Phe10 is the most distinctive residue of this site: an aromatic side chain with three basic neighbours in sequence, Lys8, Arg9 and Arg12. It belongs to a bacterial RimJ/RimL family protein N-acetyltransferase, the target throughout. Around it lie apolar Ile13, Ala121, Ile125 and Met128, together with acidic Glu14 and Glu124, so a binder meets both greasy and charged ground.

The binder is a nanobody, numbered sequentially along its chain. Every structure, and every gain, loss or neutral result below, was calculated by computer; none was measured.

Target sequence: MHNNTGIKRFERIETQSLIFRRPRREDAEAIFARYASDPEVTRFLGWPRHKNIGDSLAFIEMSDTGWSGFPVGSYLIESRETGELLGSSGLVFETVLRASLGYVFARDAWGKGYATETALAMKEIGRMAGLIRLYALCHVENIRSARVLEKSGFLLEGTLRKQYDFPNIGEGGPGDVHVYGMVYSVREVD

Starting nanobody: EVQLVESGGGLVQAGDSLRLSCTASGRISSGDSMAWFRQAPGKEREFVSVITRRVGMADYADSVRGRFSISADSAKNTVYLQMNSLKPEDTAVYYCAVGNLRPLGGIDDESEYYHWGQGTQVTVSS

Modelled complex:
Amino acid sequence: MHNNTGIKRFERIETQSLIFRRPRREDAEAIFARYASDPEVTRFLGWPRHKNIGDSLAFIEMSDTGWSGFPVGSYLIESRETGELLGSSGLVFETVLRASLGYVFARDAWGKGYATETALAMKEIGRMAGLIRLYALCHVENIRSARVLEKSGFLLEGTLRKQYDFPNIGEGGPGDVHVYGMVYSVREVD
Amino acid sequence: EVQLVESGGGLVQAGDSLRLSCTASGRISSGDSMAWFRQAPGKEREFVSVITRRVGMADYADSVRGRFSISADSAKNTVYLQMNSLKPEDTAVYYCAVGNLRPLGGIDDESEYYHWGQGTQVTVSS
């Protein structure tokens, strides 16, 4: 486990409006209540909407696995002003050089710039983790997510037909996705 | 050659606030991070706070979280540490440092930091 190395990581980060922190087991009720059980919030996500607290506990266990295997993992996102849980994000590593970005926000947190602030923070975390490439997939009808990714400096690289399952749309099944990607500069100087 | 100069230290009473500044002479990469460390008498130097220059992401040692706030002013090539609710145990020489931290290393690992200031004394009386 990386905790046994004695090296502190960015497990908690503050930005202008947000606090990002590693999920803990006591967060499961808030995760469930604030966003993971909400049909509108989860409509375009690639994972099934949570049906009970156990699903939220399973997410936390998966988050711990990611943190054990890679430089960073999943973050819960809290309001810096109020401490309220707003959503989650993080990097899912495919290799030590390539990762994907995901995020989800409670409905009352939409339209406040939080998703863009999050994507920019995750881009910087990815750069510091040594990534060459960061990408995100969004359902072709998920216009809000596409706008966030574009504002955050991701480029539309293509559209994959029926490539990924969307369990919360209709009966579930594969749907079309946009691939938004970025490649980090080898030498980056102001 | 980069030199880091800390300022703003002094003698204050418990509960007071103090703002430290660190100004860099010379060029610092936008991809670098700037940090504060401190060393109390008879103790090893310890991490206080770090901020990334590109996006302004910050982290803190648990002992100062909620009381200290780090920020940067790119136009002045300066990083600040706002220290509120000071306690006698915050008494130390405070050092500014610059490091790459890439790939993600220990933010509290002194070997990740390649430029250091001379330090500024903060003394908090009870």

In the starting model, Val50, Asp59, Leu104 and Ile107 of the binder touched Phe10. Met57 in CDR2 lay against Ile13, Ala121, Glu124 and Ile125, while Arg54 paired with Glu124. Each design below was built on the parent sequence, meaning the best one so far.

## Design 1: p.Gly56Ser + p.Met57Ile + p.Pro103Tyr

This triple replacement increased predicted affinity, and it became the new parent sequence. In CDR2, Ile57 kept all four of Met57's target neighbours, and Ser56 touched Glu14 and Thr15 only lightly, much as Gly56 had touched Glu14. The clearest change was in CDR3. Pro103 had brushed Met128 and Ala129, whereas Tyr103 formed a backbone-to-backbone hydrogen bond with Met128 and lay against Gly130. Proline has no backbone N–H to offer, which may be part of the reason, but the three replacements were not separated.

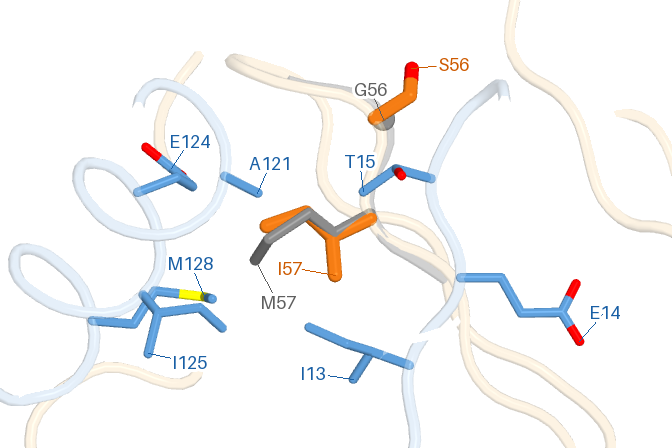
Close-up of p.Met57Ile and p.Gly56Ser, with the old side chains in gray, the new ones in orange and target residues including Ile13, Glu14, Ala121 and Glu124 in blue. Throughout, dashed lines are the polar contacts of just the one model drawn; the text follows the consensus of the predictions, so the two can differ.

## Design 2: p.Ile57Leu + p.Ala58Arg + p.Asp108His

Computed binding went down, and the parent sequence stayed. Leu57 touched the same four residues as Ile57. Arg58 kept the backbone pairing with Glu14 and added a side-chain hydrogen bond to the backbone of Thr15, but it also came near Arg80, another positive charge. In CDR3, His108 lost the hydrogen bond that Asp108 had made to the backbone of Lys8. The salt bridge between the binder's Asp59 and Lys8 disappeared too. The lost polar contacts around Lys8 may account for the drop, though no single replacement can be blamed.

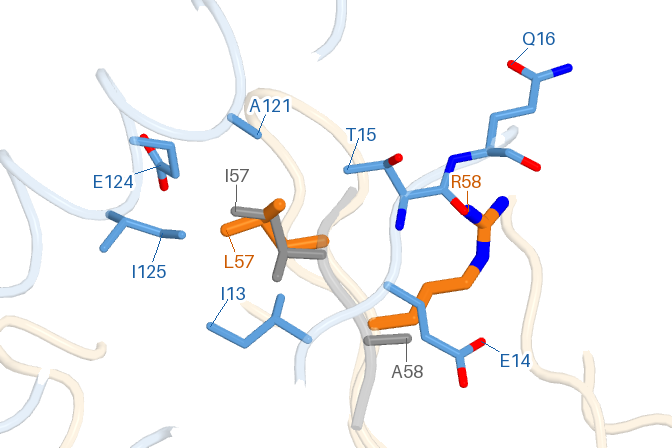
Close-up of p.Ile57Leu and p.Ala58Arg, with target residues including Ile13, Glu14, Thr15 and Glu124.

## Design 3: p.Ser30Asp + p.Thr52Arg + p.Ile57Trp

Predicted affinity decreased greatly, so nothing was carried forward. In the parent, Ser30 of CDR1 hydrogen-bonded to Asp190, Thr52 of CDR2 lay on Met128, and Ile57 filled its apolar patch. The model found no reliable placement for the new combination, so its contacts cannot be read. One plausible problem is Asp30, which would bring a negative charge towards the negative Asp190. The much larger Trp57 is equally open to suspicion.

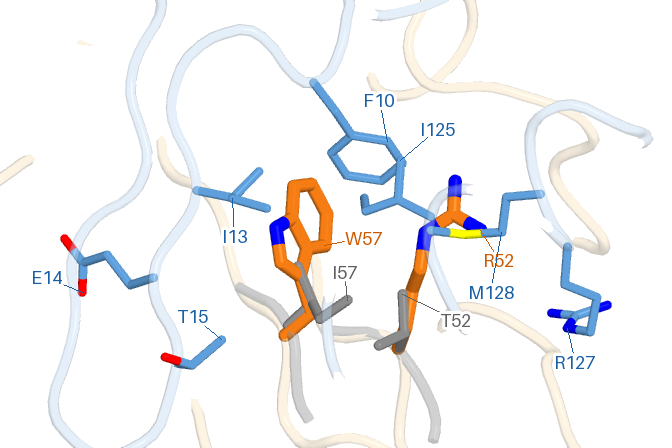
Close-up of p.Ile57Trp and p.Thr52Arg, laid onto the earlier design's pose, with target residues including Phe10, Ile13, Arg127 and Met128.

## Design 4: p.Ala58Leu + p.Leu104Phe + p.Gly106Asp

Here, too, computed binding went down sharply, and the parent sequence was kept. Ala58 had paired with Glu14 through its backbone, Leu104 had made light contact with Pro71 and Met128, and Gly106 had grazed Ile7 and Lys8. No trustworthy pose emerged for the variant. All three side chains grew, so crowding is a reasonable guess, but the design does not show where it would occur.

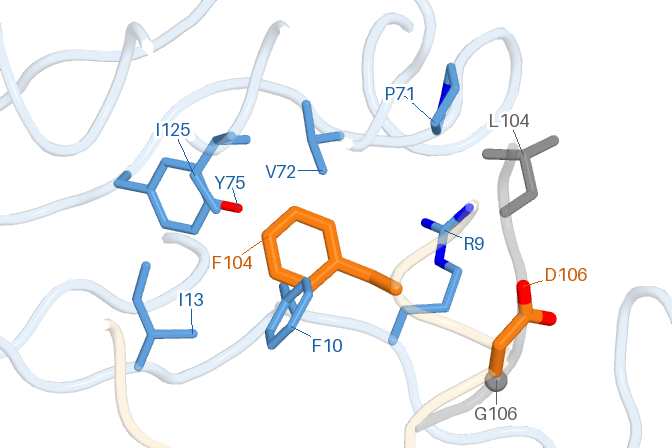
Close-up of p.Leu104Phe and p.Gly106Asp, laid onto the earlier design's pose, with target residues including Phe10, Pro71, Val72 and Ile125.

## Design 5: p.Ser33Leu

This single replacement in CDR1 caused a large decrease in predicted affinity and was dropped. Ser33 had no lasting contact with the target, and the variant gave no dependable pose. The contacts therefore offer no explanation. What the design does teach is that a position away from the direct contacts can still matter greatly to the prediction.

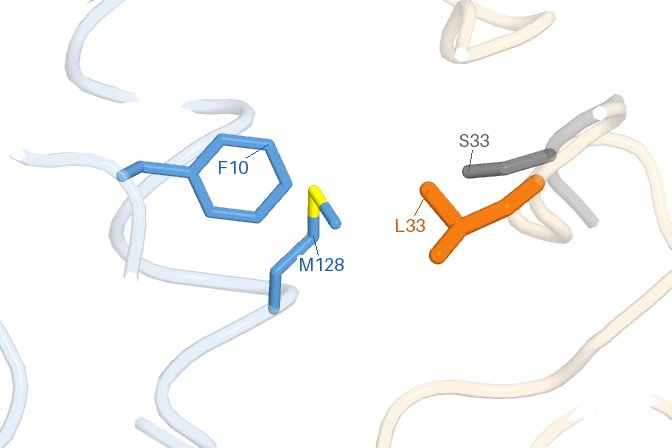
Close-up of p.Ser33Leu, with target residues Phe10 and Met128.

## Design 6: p.Arg102Lys

Predicted affinity increased, and Lys102 was carried forward. In the parent, Arg102 of CDR3 lightly touched Arg127, Met128, Gly130 and Leu131; Lys102 touched only Met128, and lightly. The positive charge remained, so position 102 itself does not explain the gain. Elsewhere, Val50 and Thr52 came to rest on Phe10, and Ile107 on Arg9. Better cover over Phe10 may have helped.

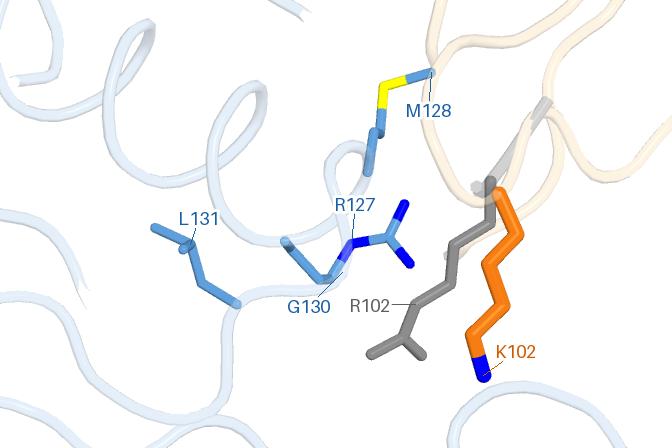
Close-up of p.Arg102Lys, with target residues Arg127, Met128, Gly130 and Leu131.

## Design 7: p.Ala58Asp

Computed binding went down by a large margin, leaving the parent sequence in place. Ala58 sits in CDR2, where its backbone pairs with that of Glu14. With Asp58 the model reached no confident arrangement. The likely difficulty is charge: a negative side chain was placed beside the negative Glu14.

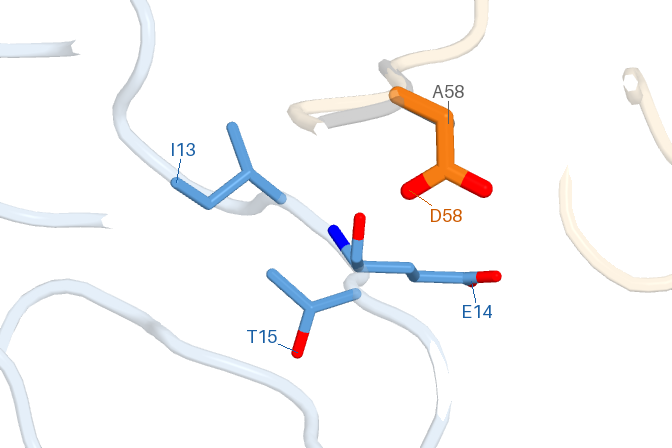
Close-up of p.Ala58Asp, laid onto the earlier design's pose, with target residues Ile13, Glu14 and Thr15.

## Design 8: p.Leu101Asn

Predicted affinity decreased, and Leu101 was retained. This CDR3 leucine had lain against Met128; Asn101 made only slight contact with Met128 and Arg127. Asp59 gained a salt bridge with Arg9, but Val50 and Thr52 lost their contacts with Phe10. A polar amide probably suits the apolar Met128 less well than leucine does.

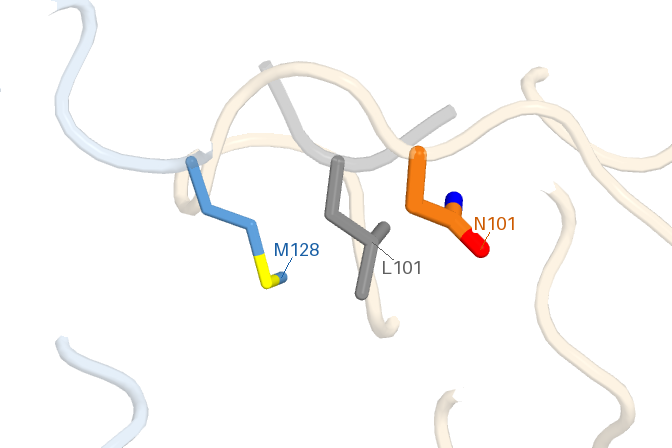
Close-up of p.Leu101Asn, with target residue Met128.

## Design 9: p.Arg54Gln

The replacement brought a steep fall in computed binding and was not kept. Arg54 in CDR2 had lain against Glu124 and Arg127; Gln54 scarcely reached either. Glutamine is polar but uncharged, so the loss of a positive charge beside Glu124 is the probable reason. That loss evidently outweighed any relief from moving a positive charge away from Arg127.

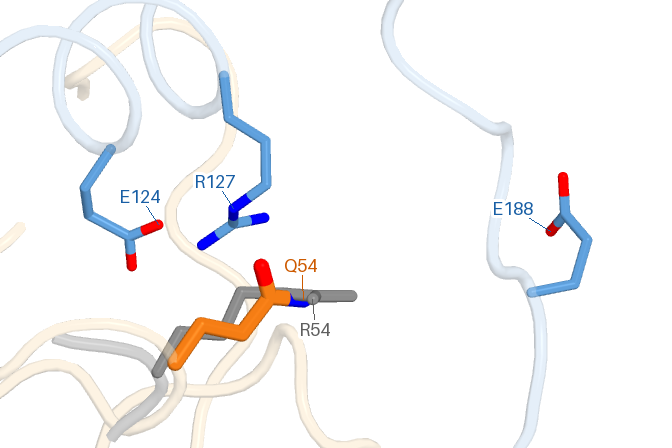
Close-up of p.Arg54Gln, with target residues Glu124, Arg127 and Glu188.

## Design 10: p.Tyr103Trp

Predicted affinity decreased greatly, and Tyr103 stayed in the parent sequence. Tyr103 had held a backbone-to-backbone hydrogen bond with Met128 and lain on Gly130. Trp103 instead settled against Phe10, Val72 and Met128, while the binder as a whole shifted. Val50 and Thr52 lost Phe10 in the process. The larger aromatic ring apparently found apolar partners at the expense of the earlier arrangement.

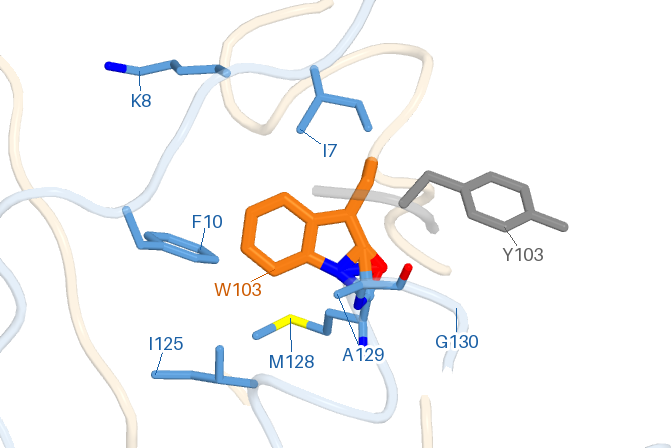
Close-up of p.Tyr103Trp, with target residues including Phe10, Met128, Ala129 and Gly130.

## Design 11: p.Ser29Thr + p.Tyr103Trp + p.Ile107Leu

Computed binding went down greatly, and none of the three was retained. Ser29 in CDR1 had only grazed Glu188, and Thr29 had no steady contact. Trp103 again lacked the backbone link to Met128, this time resting on Pro71. Leu107 kept Phe10 but lost Lys8 and Arg9, along with the backbone hydrogen bond to Lys8. The result agrees with the previous design on Trp103, but it does not isolate Leu107.

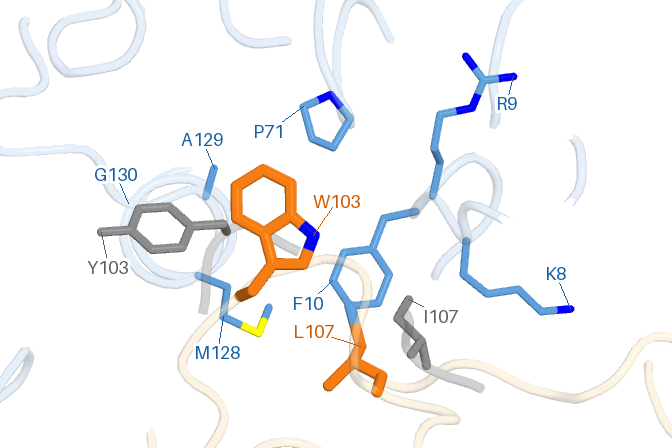
Close-up of p.Tyr103Trp and p.Ile107Leu, with target residues including Lys8, Phe10, Pro71 and Met128.

## Design 12: p.Asp59Leu

Predicted affinity increased greatly, and Leu59 joined the parent sequence. Asp59, in CDR2, had formed a salt bridge with Lys8 while touching Phe10 and Ile13. Leu59 gave up that salt bridge but lay against Arg9, Phe10 and Ile13. The pose shifted, and Leu101 gained a backbone hydrogen bond to Arg127. An apolar side chain probably suits Phe10 and Ile13 better than a charged one.

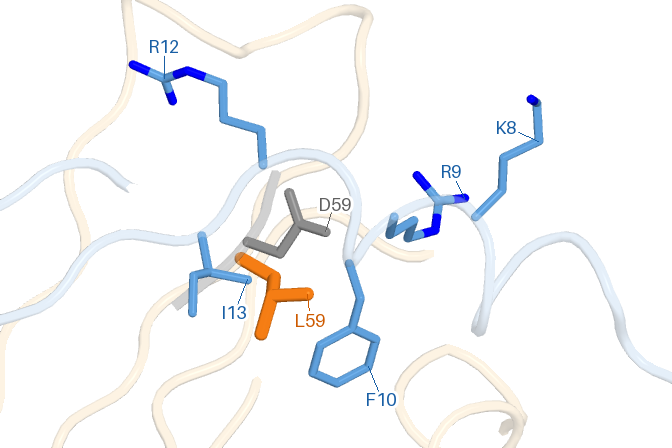
Close-up of p.Asp59Leu, with target residues Lys8, Arg9, Phe10, Arg12 and Ile13.

## Design 13: p.Val55Pro + p.Lys102Tyr + p.Ile107Lys

Computed binding dropped steeply, and the parent sequence was unchanged. Val55 had rested on Leu120 and Glu124, Lys102 had lightly touched Arg127 and Met128, and Ile107 had covered Gly6, Arg9 and Phe10. The variant had no reliable pose. Lys107 would put a positive charge near Arg9, a plausible fault, but the other two replacements may share the blame.

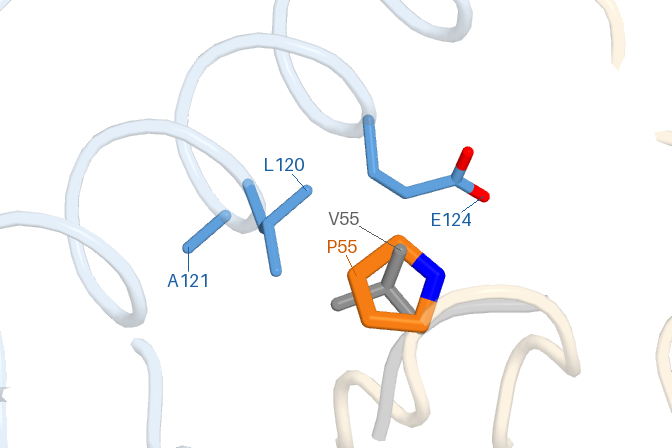
Close-up of p.Val55Pro, with target residues Leu120, Ala121 and Glu124.

## Design 14: p.Ile57Phe

Predicted affinity decreased, so Ile57 remained. Ile57 had lain against Ile13, Ala121 and Glu124. Phe57 lost Ala121 but reached Phe10, Thr15 and Ile125 as well as Ile13 and Glu124. More neighbours did not mean a better prediction; the bulkier ring may simply fit this patch less well.

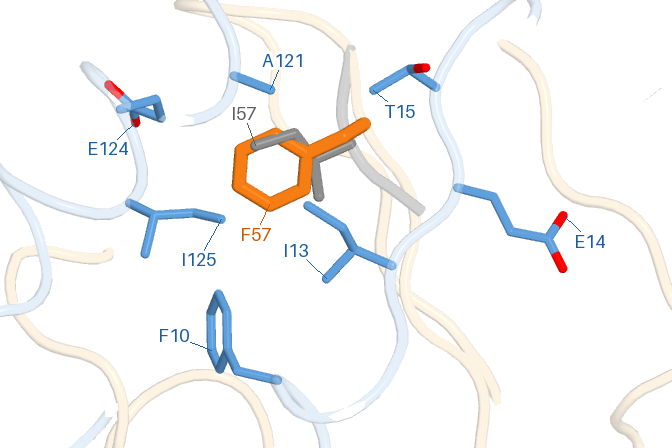
Close-up of p.Ile57Phe, with target residues including Phe10, Ile13, Ala121 and Glu124.

## Design 15: p.Val55Thr + p.Leu59Pro + p.Asp108Trp

Computed binding went down greatly, and the replacements were discarded. In the parent, Val55 touched Leu120 and Glu124, Leu59 covered Phe10 and its neighbours, and Asp108 bonded to Asn3, the backbone of Gly6 and, through a salt bridge, Arg9. The model could not place the variant reliably. Trp108 cannot replace the negative charge facing Arg9, a likely contributor among three untested separately.

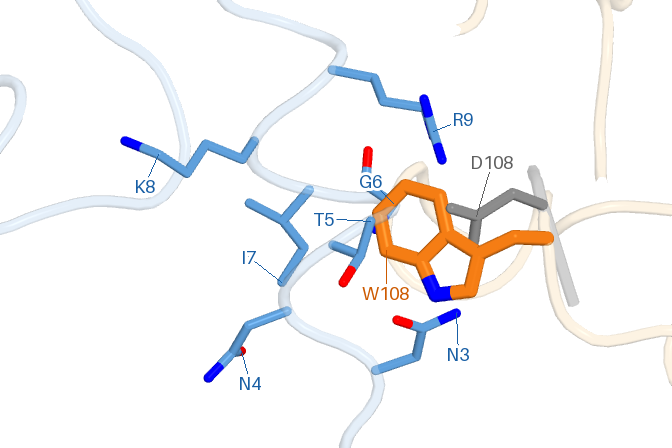
Close-up of p.Asp108Trp, laid onto the earlier design's pose, with target residues including Asn3, Gly6, Lys8 and Arg9.

## What this target wants from a binder

The best design overall was the one that introduced Leu59. It carries p.Gly56Ser, p.Met57Ile, p.Asp59Leu, p.Arg102Lys and p.Pro103Tyr, and its predicted affinity was far above that of the starting nanobody.

Final nanobody: EVQLVESGGGLVQAGDSLRLSCTASGRISSGDSMAWFRQAPGKEREFVSVITRRVSIALYADSVRGRFSISADSAKNTVYLQMNSLKPEDTAVYYCAVGNLKYLGGIDDESEYYHWGQGTQVTVSS

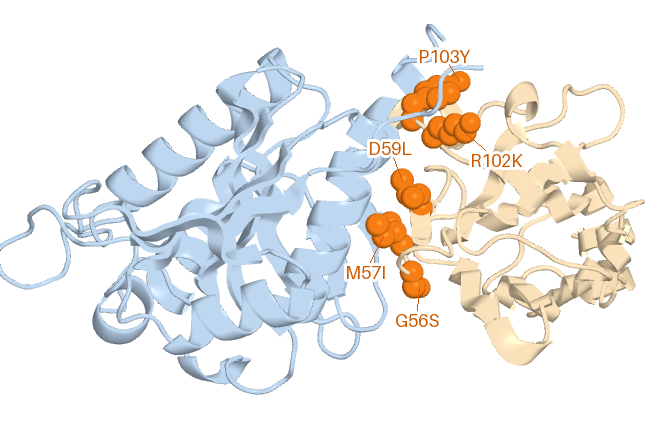
The whole final complex, with the target in pale blue, the binder in pale orange and the side chains that differ from the start as orange spheres.

The predictions favor apolar side chains over Phe10 and its surroundings. Leu59 has the strongest support, with Leu104 and Ile107 beside it; changes at those two were tried only in combination. Position 57 favors a compact aliphatic side chain: Phe57 alone lowered the prediction, while Leu57 and Trp57 appeared only in losing combinations. Leu101 is preferred to asparagine near Met128.

Charge has to match its surroundings. Arg54 should stay beside Glu124, and Asp108 looks valuable near Arg9, though its replacements were never isolated. At position 58, small Ala58 is favored next to Glu14; aspartate alone was strongly disfavored, and larger residues fared poorly in combinations. In CDR3, Lys102 is preferred to arginine, and Tyr103 to tryptophan. Finally, Ser33 is best left alone, even though the contacts do not say why.